Mutating a minibinder against a bacterial ribonuclease P protein

The target, the ribonuclease P protein component from the Bacteroidota/Chlorobiota group: MKQYGLSAAERIKRKKDFELVYNKGYVLISPSKKLKAIYYAESQAEDPGVKTAYAVARKSGKAVWRNRIKRLMRESYRLNKSILTEPCNENKIKLLLVFASHTMNQTRNKKVKLNEVMPEVVELMKKVKDRLELK

The starting binder, 80 residues long: EEEIFKLSELDPEEKKILFLALAFLLYASASSSSSSSSSGDWDFEFDGNGSGSPEGSSVSEEEAEEILAELEEMFDELNQ

Structure prediction before any mutation:
Amino acid sequence: MKQYGLSAAERIKRKKDFELVYNKGYVLISPSKKLKAIYYAESQAEDPGVKTAYAVARKSGKAVWRNRIKRLMRESYRLNKSILTEPCNENKIKLLLVFASHTMNQTRNKKVKLNEVMPEVVELMKKVKDRLELK
Amino acid sequence: EEEIFKLSELDPEEKKILFLALAFLLYASASSSSSSSSSGDWDFEFDGNGSGSPEGSSVSEEEAEEILAELEEMFDELNQ
Repeated sequence: MKQYGLSAAERIKRKKDFELVYNKGYVLISPSKKLKAIYYAESQAEDPGVKTAYAVARKSGKAVWRNRIKRLMRESYRLNKSILTEPCNENKIKLLLVFASHTMNQTRNKKVKLNEVMPEVVELMKKVKDRLELK
Repeated sequence: EEEIFKLSELDPEEKKILFLALAFLLYASASSSSSSSSSGDWDFEFDGNGSGSPEGSSVSEEEAEEILAELEEMFDELNQ
């Protein structure tokens, strides 16, 4: 039995926040169309920085393949995260960022390596940085 | 060709799943927690560690699923 659900006041506050994400979220597709980035940003944030998630459609491949894609995207971000973390912190931006598969799937991309995924992730990160007008 | 879209312009199934991922990150940021979970037709991995702080508390997989279910209800209200 779960007794820790959100209170009515917390649900109202969260609903307003979620309306902002719903209306102000954006999607960028990588040039190769293999991956996409979904993001939402707040300026003048009390807790600036970047929080990330990695999403892969279940229909894109078997579980081992999907877990590898998530891992490759995560490592690509982690190895390059300063592209976004430094400017977001300096400019007091809270950035929520999701990397997701777009056209990449097991049939078309059976053997995937870091050197194939990282350029896609980095390009998406640079485009997000540009859209946020961060230097 | 178009490289940027509003989240609201995605097809309904993809919009819902990607909205849930973003909304979870927003919630986790406010709760100072991070976790991993999966839901629906998509696998998610959430990495809330933007600060570099040690993980002091985390959302269990079961707790994350309950939060995602509540967010799904909110999405349905917004999308009506």

The site spanned the target's beta sheet and an adjoining helix. The binder paired with two target strands through backbone hydrogen bonds, its residues 3 to 7 running beside target G25 to I29, and its residues 41 to 47 beside target T52 to R58. Between these, the binder's first helix covered a hydrophobic surface including target F18, V21, I38, L96 and V98, while its second helix lay against target F18 and Y22. Around the rim, acidic binder residues met target K36, R58, R66 and R74.

All the structures and binding outcomes here came from computation, and none from experiment. A script chose the mutations, applying each set to the best design so far, called the incumbent. Mutations always refer to binder positions.

The first design carried L18->S, in the first helix, and computed binding went up sharply. Serine touched target I38 just as leucine had, but the surroundings shifted. Binder L7 gained contact with target Y26 and binder L22 traded target V98 for Y40, while binder K15 lost its hydrogen bond to target Y22. Leucine may have been too bulky here, with the smaller serine letting the helix settle. This design became the incumbent.

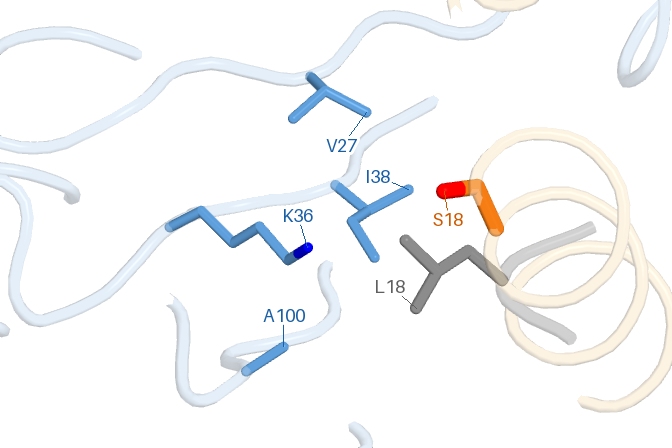
L18->S near target V27, K36, I38 and A100, with the old side chain gray, the new one orange and target residues blue. These views use one predicted model apiece and draw its polar contacts as dashes; a bond that most other predictions lack is treated as absent in the text.

I4->D and E14->Q came next, and computed binding dropped steeply. The binder could no longer be placed reliably, so only the old contacts offer clues. Binder I4 had rested against target Y26 and R131, and binder E14 had formed a salt bridge with target K36. Aspartate is a poor partner for an aromatic face, and glutamine lacks the charge for a salt bridge, so either mutation could have been responsible.

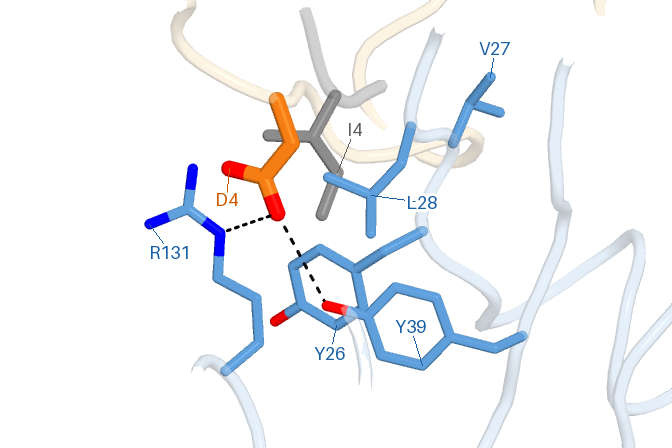
I4->D among target Y26, V27, L28, Y39 and R131.

With S29->Y, M74->W and L78->V, computed binding went down. Binder S29 had touched target K51 and hydrogen-bonded to K94, whereas tyrosine reached further, bonding to the target backbone from D47 to G49. The new tryptophan spread from target F18 onto E19 and Y22, and the valine gave up target E19. Meanwhile binder A23 and L26 both lost target F18. The larger rings may have gained their contacts at the expense of the central packing.

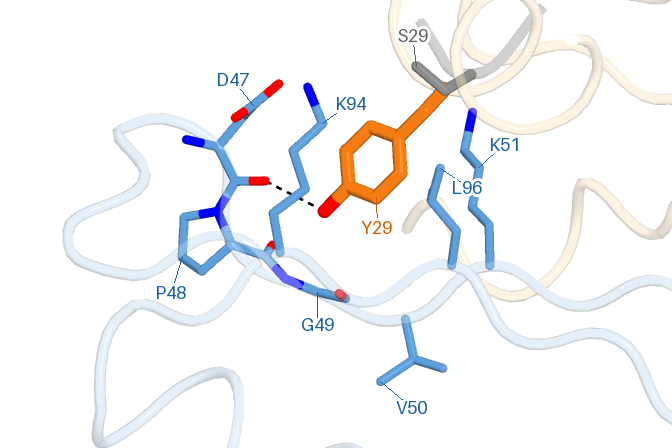
S29->Y beside target D47, P48, G49, K51, K94 and L96.

E2->D alone left computed binding about level. The shorter acid moved its salt bridge from target R131 to K127, and binder D43 lost its bridge to target R58. With more than one basic partner nearby, this loop position seemed to accept either acid. The incumbent stayed.

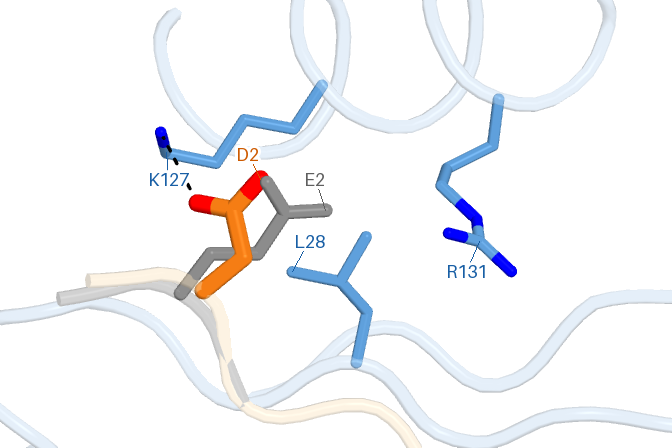
E2->D near target L28, K127 and R131.

The design with S32->Y also held steady in computed binding. Serine in this binder loop had only grazed target K51, and tyrosine found no lasting partner. A new salt bridge elsewhere, from binder E73 to target R11, brought no evident benefit, and the mutation was not kept.

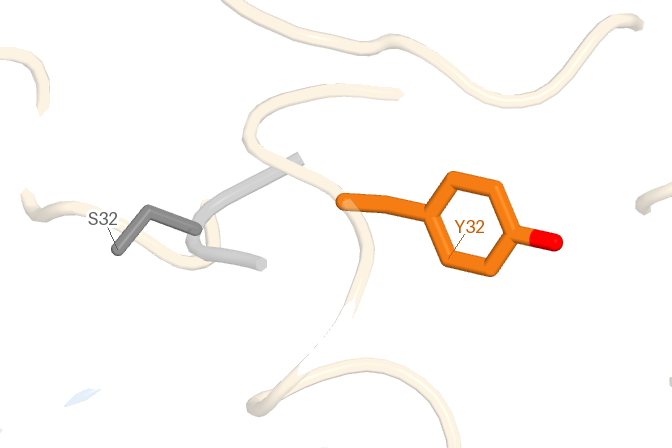
S32->Y, with the old binder laid onto the new pose and no target residue near enough to draw.

Combining S18->L, S32->G and W42->Y sent computed binding far down. Leucine still met target I38, glycine made no lasting contact, and tyrosine covered target A55, V56 and A57 as tryptophan had. Several shifts seen with L18->S were reversed, including binder L7's contact with target Y26. Since position 18 had already been tested alone, the returning leucine was the likeliest cause, though the other mutations may have contributed.

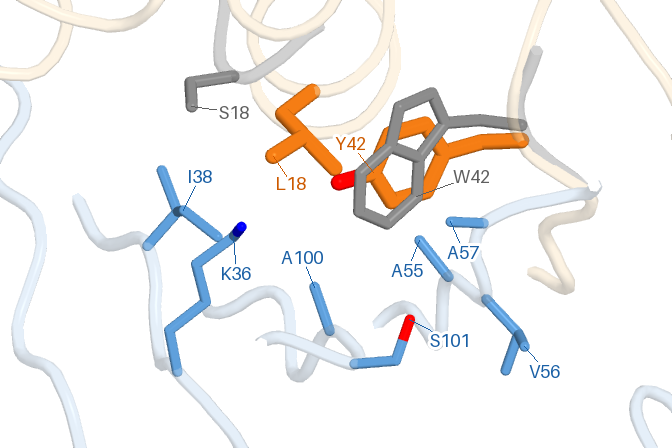
W42->Y and S18->L, with target K36, I38, A55, V56, A57 and A100.

For E1->Y with F46->L, computed binding fell heavily, and no trustworthy complex emerged. Binder E1 had merely brushed target P31, whereas binder F46 had lain against target A53 from within a paired strand. Losing a ring that could brace this pairing seemed the more probable cause, but the two mutations were not separated.

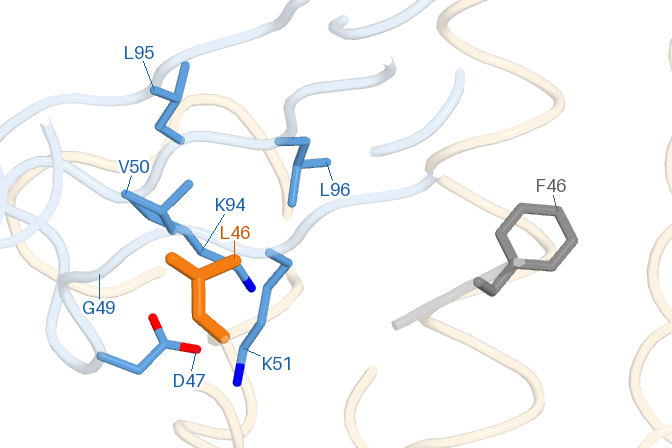
F46->L laid onto the earlier design's pose, near target V50, K51, K94 and L96.

L26->F and Y27->R, neighbors in the first helix, lowered computed binding greatly and left the binding position uncertain. Binder L26 had fitted among target D17, F18 and L96, where phenylalanine might be too large. Binder Y27 had lightly touched target Y4, R14 and F18, and an arginine there might be repelled by R14.

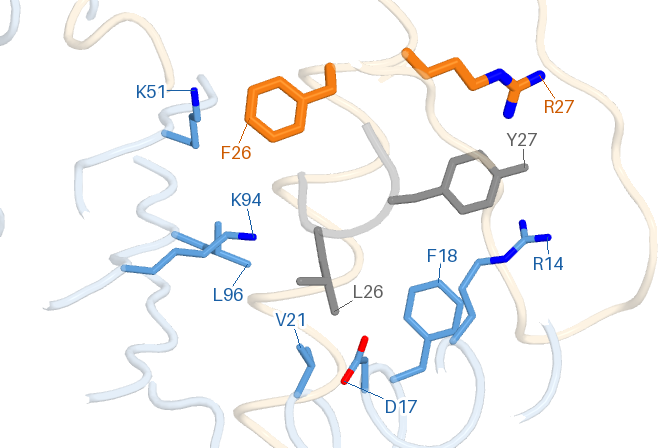
L26->F and Y27->R laid onto the earlier design's pose, near target R14, D17, F18, V21 and L96.

The next design joined I4->V, F5->Y and V59->I, and computed binding went up. Valine kept isoleucine's contacts with target Y26 and R131 and added L28. Tyrosine preserved the backbone bond to target V27 and the contact with I29, while binder position 59 stayed clear of the target. Branched and aromatic side chains both suit a strand, but these modest changes did not reveal which mutation helped. All three passed into the new incumbent.

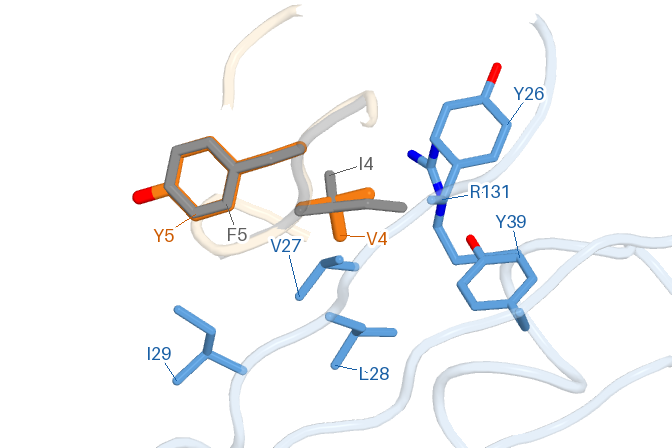
I4->V and F5->Y along target Y26, V27, L28, I29 and R131.

After V4->I, P54->E and M74->I, computed binding was essentially unchanged. The restored isoleucine retained target L28 and added Y39, glutamate lost proline's faint contact with target R74, and the isoleucine at binder position 74 met target R11 and F18 as methionine had. Unless opposing effects cancelled, position 4 accepted either branched residue, which suggests valine alone did not explain the preceding gain. The incumbent was retained.

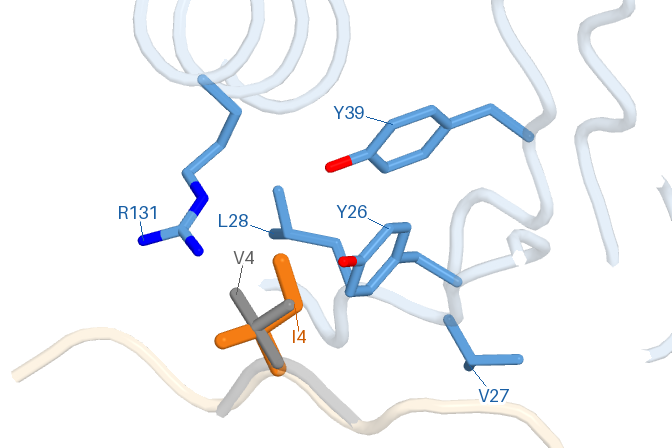
V4->I among target Y26, L28, Y39 and R131.

Computed binding rose with K6->P and S39->Y. Proline lay against target Y26 as lysine had, and the new tyrosine just reached target R58, where serine had made no steady contact. Proline may have stiffened the end of the binder's first strand, and it removed a positive charge facing a basic protein. The contacts alone did not account for the gain, and both mutations were carried forward in the new incumbent.

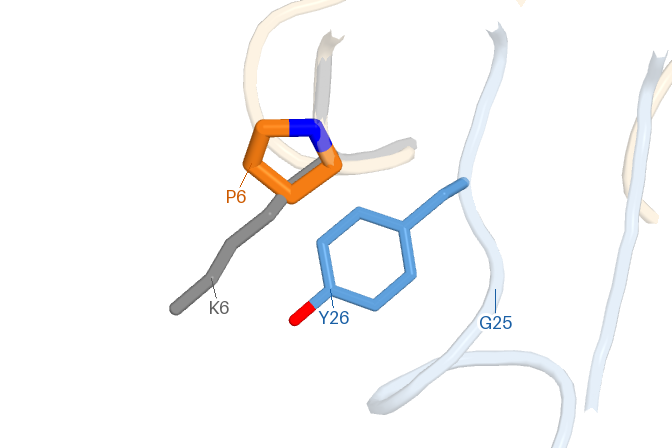
K6->P beside target G25 and Y26.

E1->Q made no real difference to computed binding and was not kept. Neither residue held a steady contact with the target, so the charge at this end of the binder appeared unimportant.

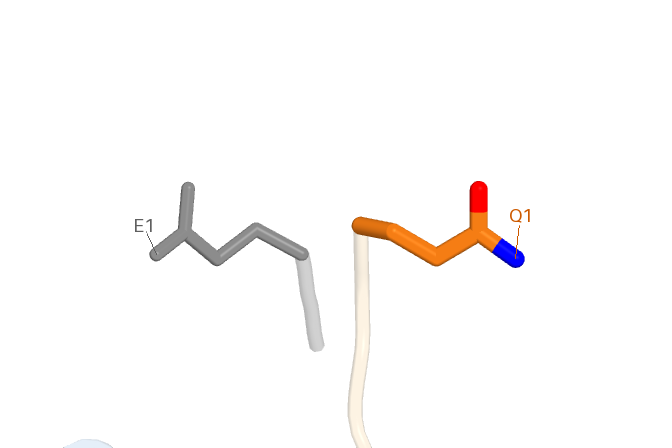
E1->Q, with no target residue close enough to draw.

Under E14->Q, L22->S and Y39->R, computed binding plunged, and the model could not settle on a complex. Binder L22 had sat among target V21, I38, Y39, Y40 and L96, a largely hydrophobic pocket that serine would leave underfilled. Glutamine again removed the charge that paired with target K36, and arginine put a positive charge near target R58. Any of these could have hurt.

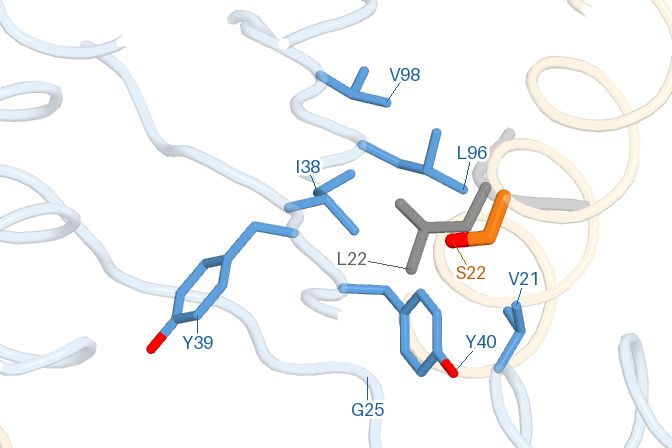
L22->S laid onto the earlier design's pose, among target V21, I38, Y39, Y40, L96 and V98.

A design with only S8->K kept computed binding roughly where it was. Serine had no steady partner, and lysine only skimmed target N23. Binder K15 lost target Y22 and binder D43 lost its bridge to target R58, hinting that these rim contacts were dispensable. The incumbent stood.

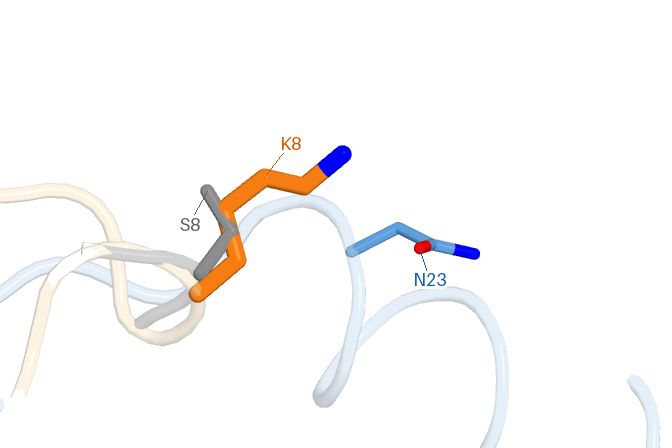
S8->K next to target N23.

S18->L and W42->Y were tried again, now with G48->A, and computed binding went down by a wide margin. Leucine and tyrosine kept their predecessors' partners, and alanine added a light touch on target T52 to glycine's on K51. Binder L22 returned to target V98, as it had whenever position 18 was leucine, and binder P6 lost target Y26. This again fitted crowding at position 18, while W42->Y, never tried without that leucine, could not be judged.

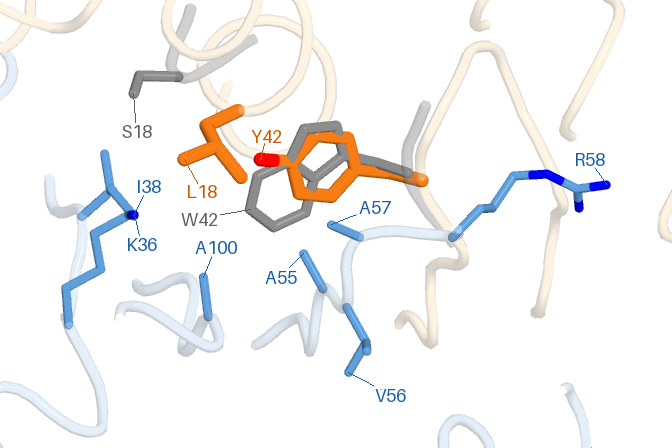
W42->Y and S18->L near target K36, I38, A55, V56, A57 and R58.

The set A30->Y, D47->S and N49->W brought computed binding down. Where alanine had grazed target R14, tyrosine pressed against it and hydrogen-bonded to target D17, but binder Y27 lost R14. Serine maintained the backbone pairing with target T52, while tryptophan leaned on target K51 without asparagine's backbone hydrogen bond. That lost bond, or the acid removed from a basic neighborhood, may have outweighed the new packing.

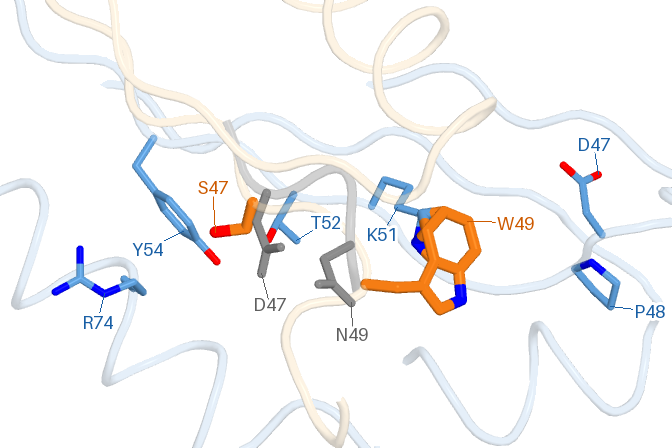
D47->S and N49->W near target K51, T52, Y54 and R74.

With E14->V, A23->V and F75->L, computed binding suffered a large fall. Valine at binder position 14 scarcely reached target K36, and the salt bridge was gone. The other valine still touched target F18 and the leucine still touched target Y22, but binder L26 lost F18, perhaps crowded out by the extra bulk at position 23. Every design that replaced binder E14 had fared badly, although always with other mutations present.

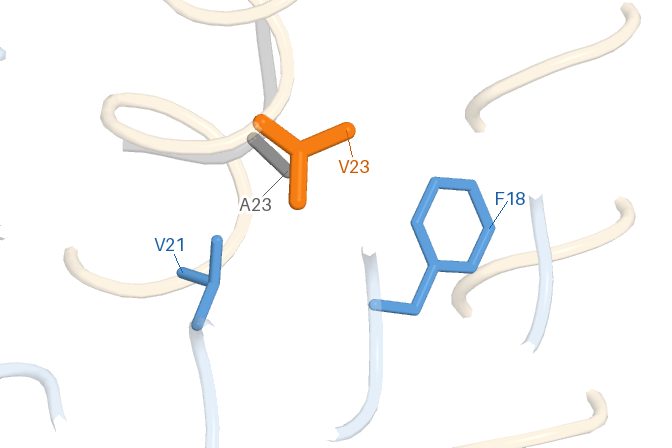
A23->V facing target F18 and V21.

D41->P together with D43->E left computed binding much the same. Proline kept the backbone bond to target R58, presumably through its carbonyl, since it has no amide hydrogen to donate. Glutamate preserved the pairing with target V56 and bridged to target R66 and K70, where aspartate had bridged to R58 and R66. This basic cluster apparently suited either acid, and the incumbent remained.

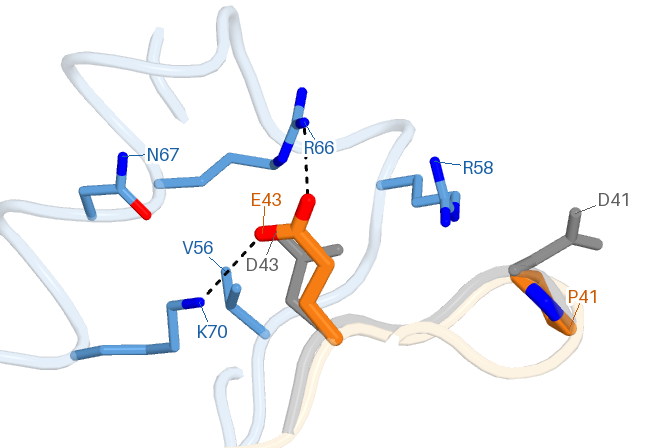
D43->E and D41->P beside target V56, R58, R66 and K70.

The best design overall was therefore the one reached with K6->P and S39->Y, which also carried L18->S, I4->V, F5->Y and V59->I. Its computed binding was far above that of the starting binder, and its interface was predicted with confidence.

Its sequence: EEEVYPLSELDPEEKKISFLALAFLLYASASSSSSSSSYGDWDFEFDGNGSGSPEGSSISEEEAEEILAELEEMFDELNQ

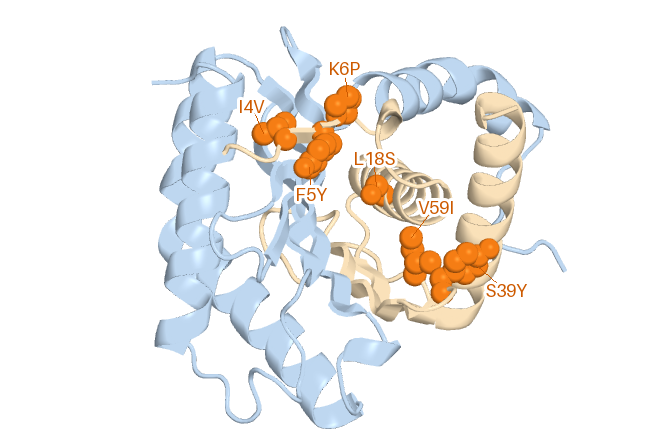
The whole final complex, with the target pale blue, the binder pale orange and the side chains that differ from the start as orange spheres.

Taken together, the predictions favored a binder that paired with both target strands, at G25 to I29 and T52 to R58, and fitted a helix closely between them. The clearest preference was for small serine over leucine at binder position 18, opposite target I38. Evidence for the other main positions came from grouped mutations and was less certain. It favored leucine at binder positions 22 and 26 and alanine at 23, over the hydrophobic surface around target F18, V21 and L96. It also favored aromatic residues at binder positions 27, 42, 46 and 75, and valine or isoleucine at 4, against target Y26. Binder Y5, P6, Y39 and I59 arrived in improving designs without earning individual credit.

At the basic rim, the predictions favored glutamate at binder position 14 for target K36, and accepted either acid at 43 for target R66. Designs fared poorly when they put polar residues at binder positions 4 or 22, arginine near target R14 or R58, or extra bulk along the first helix's binding face. Single mutations at peripheral binder positions 1, 2, 8 and 32 changed little, and additional contacts alone did not reliably raise computed binding.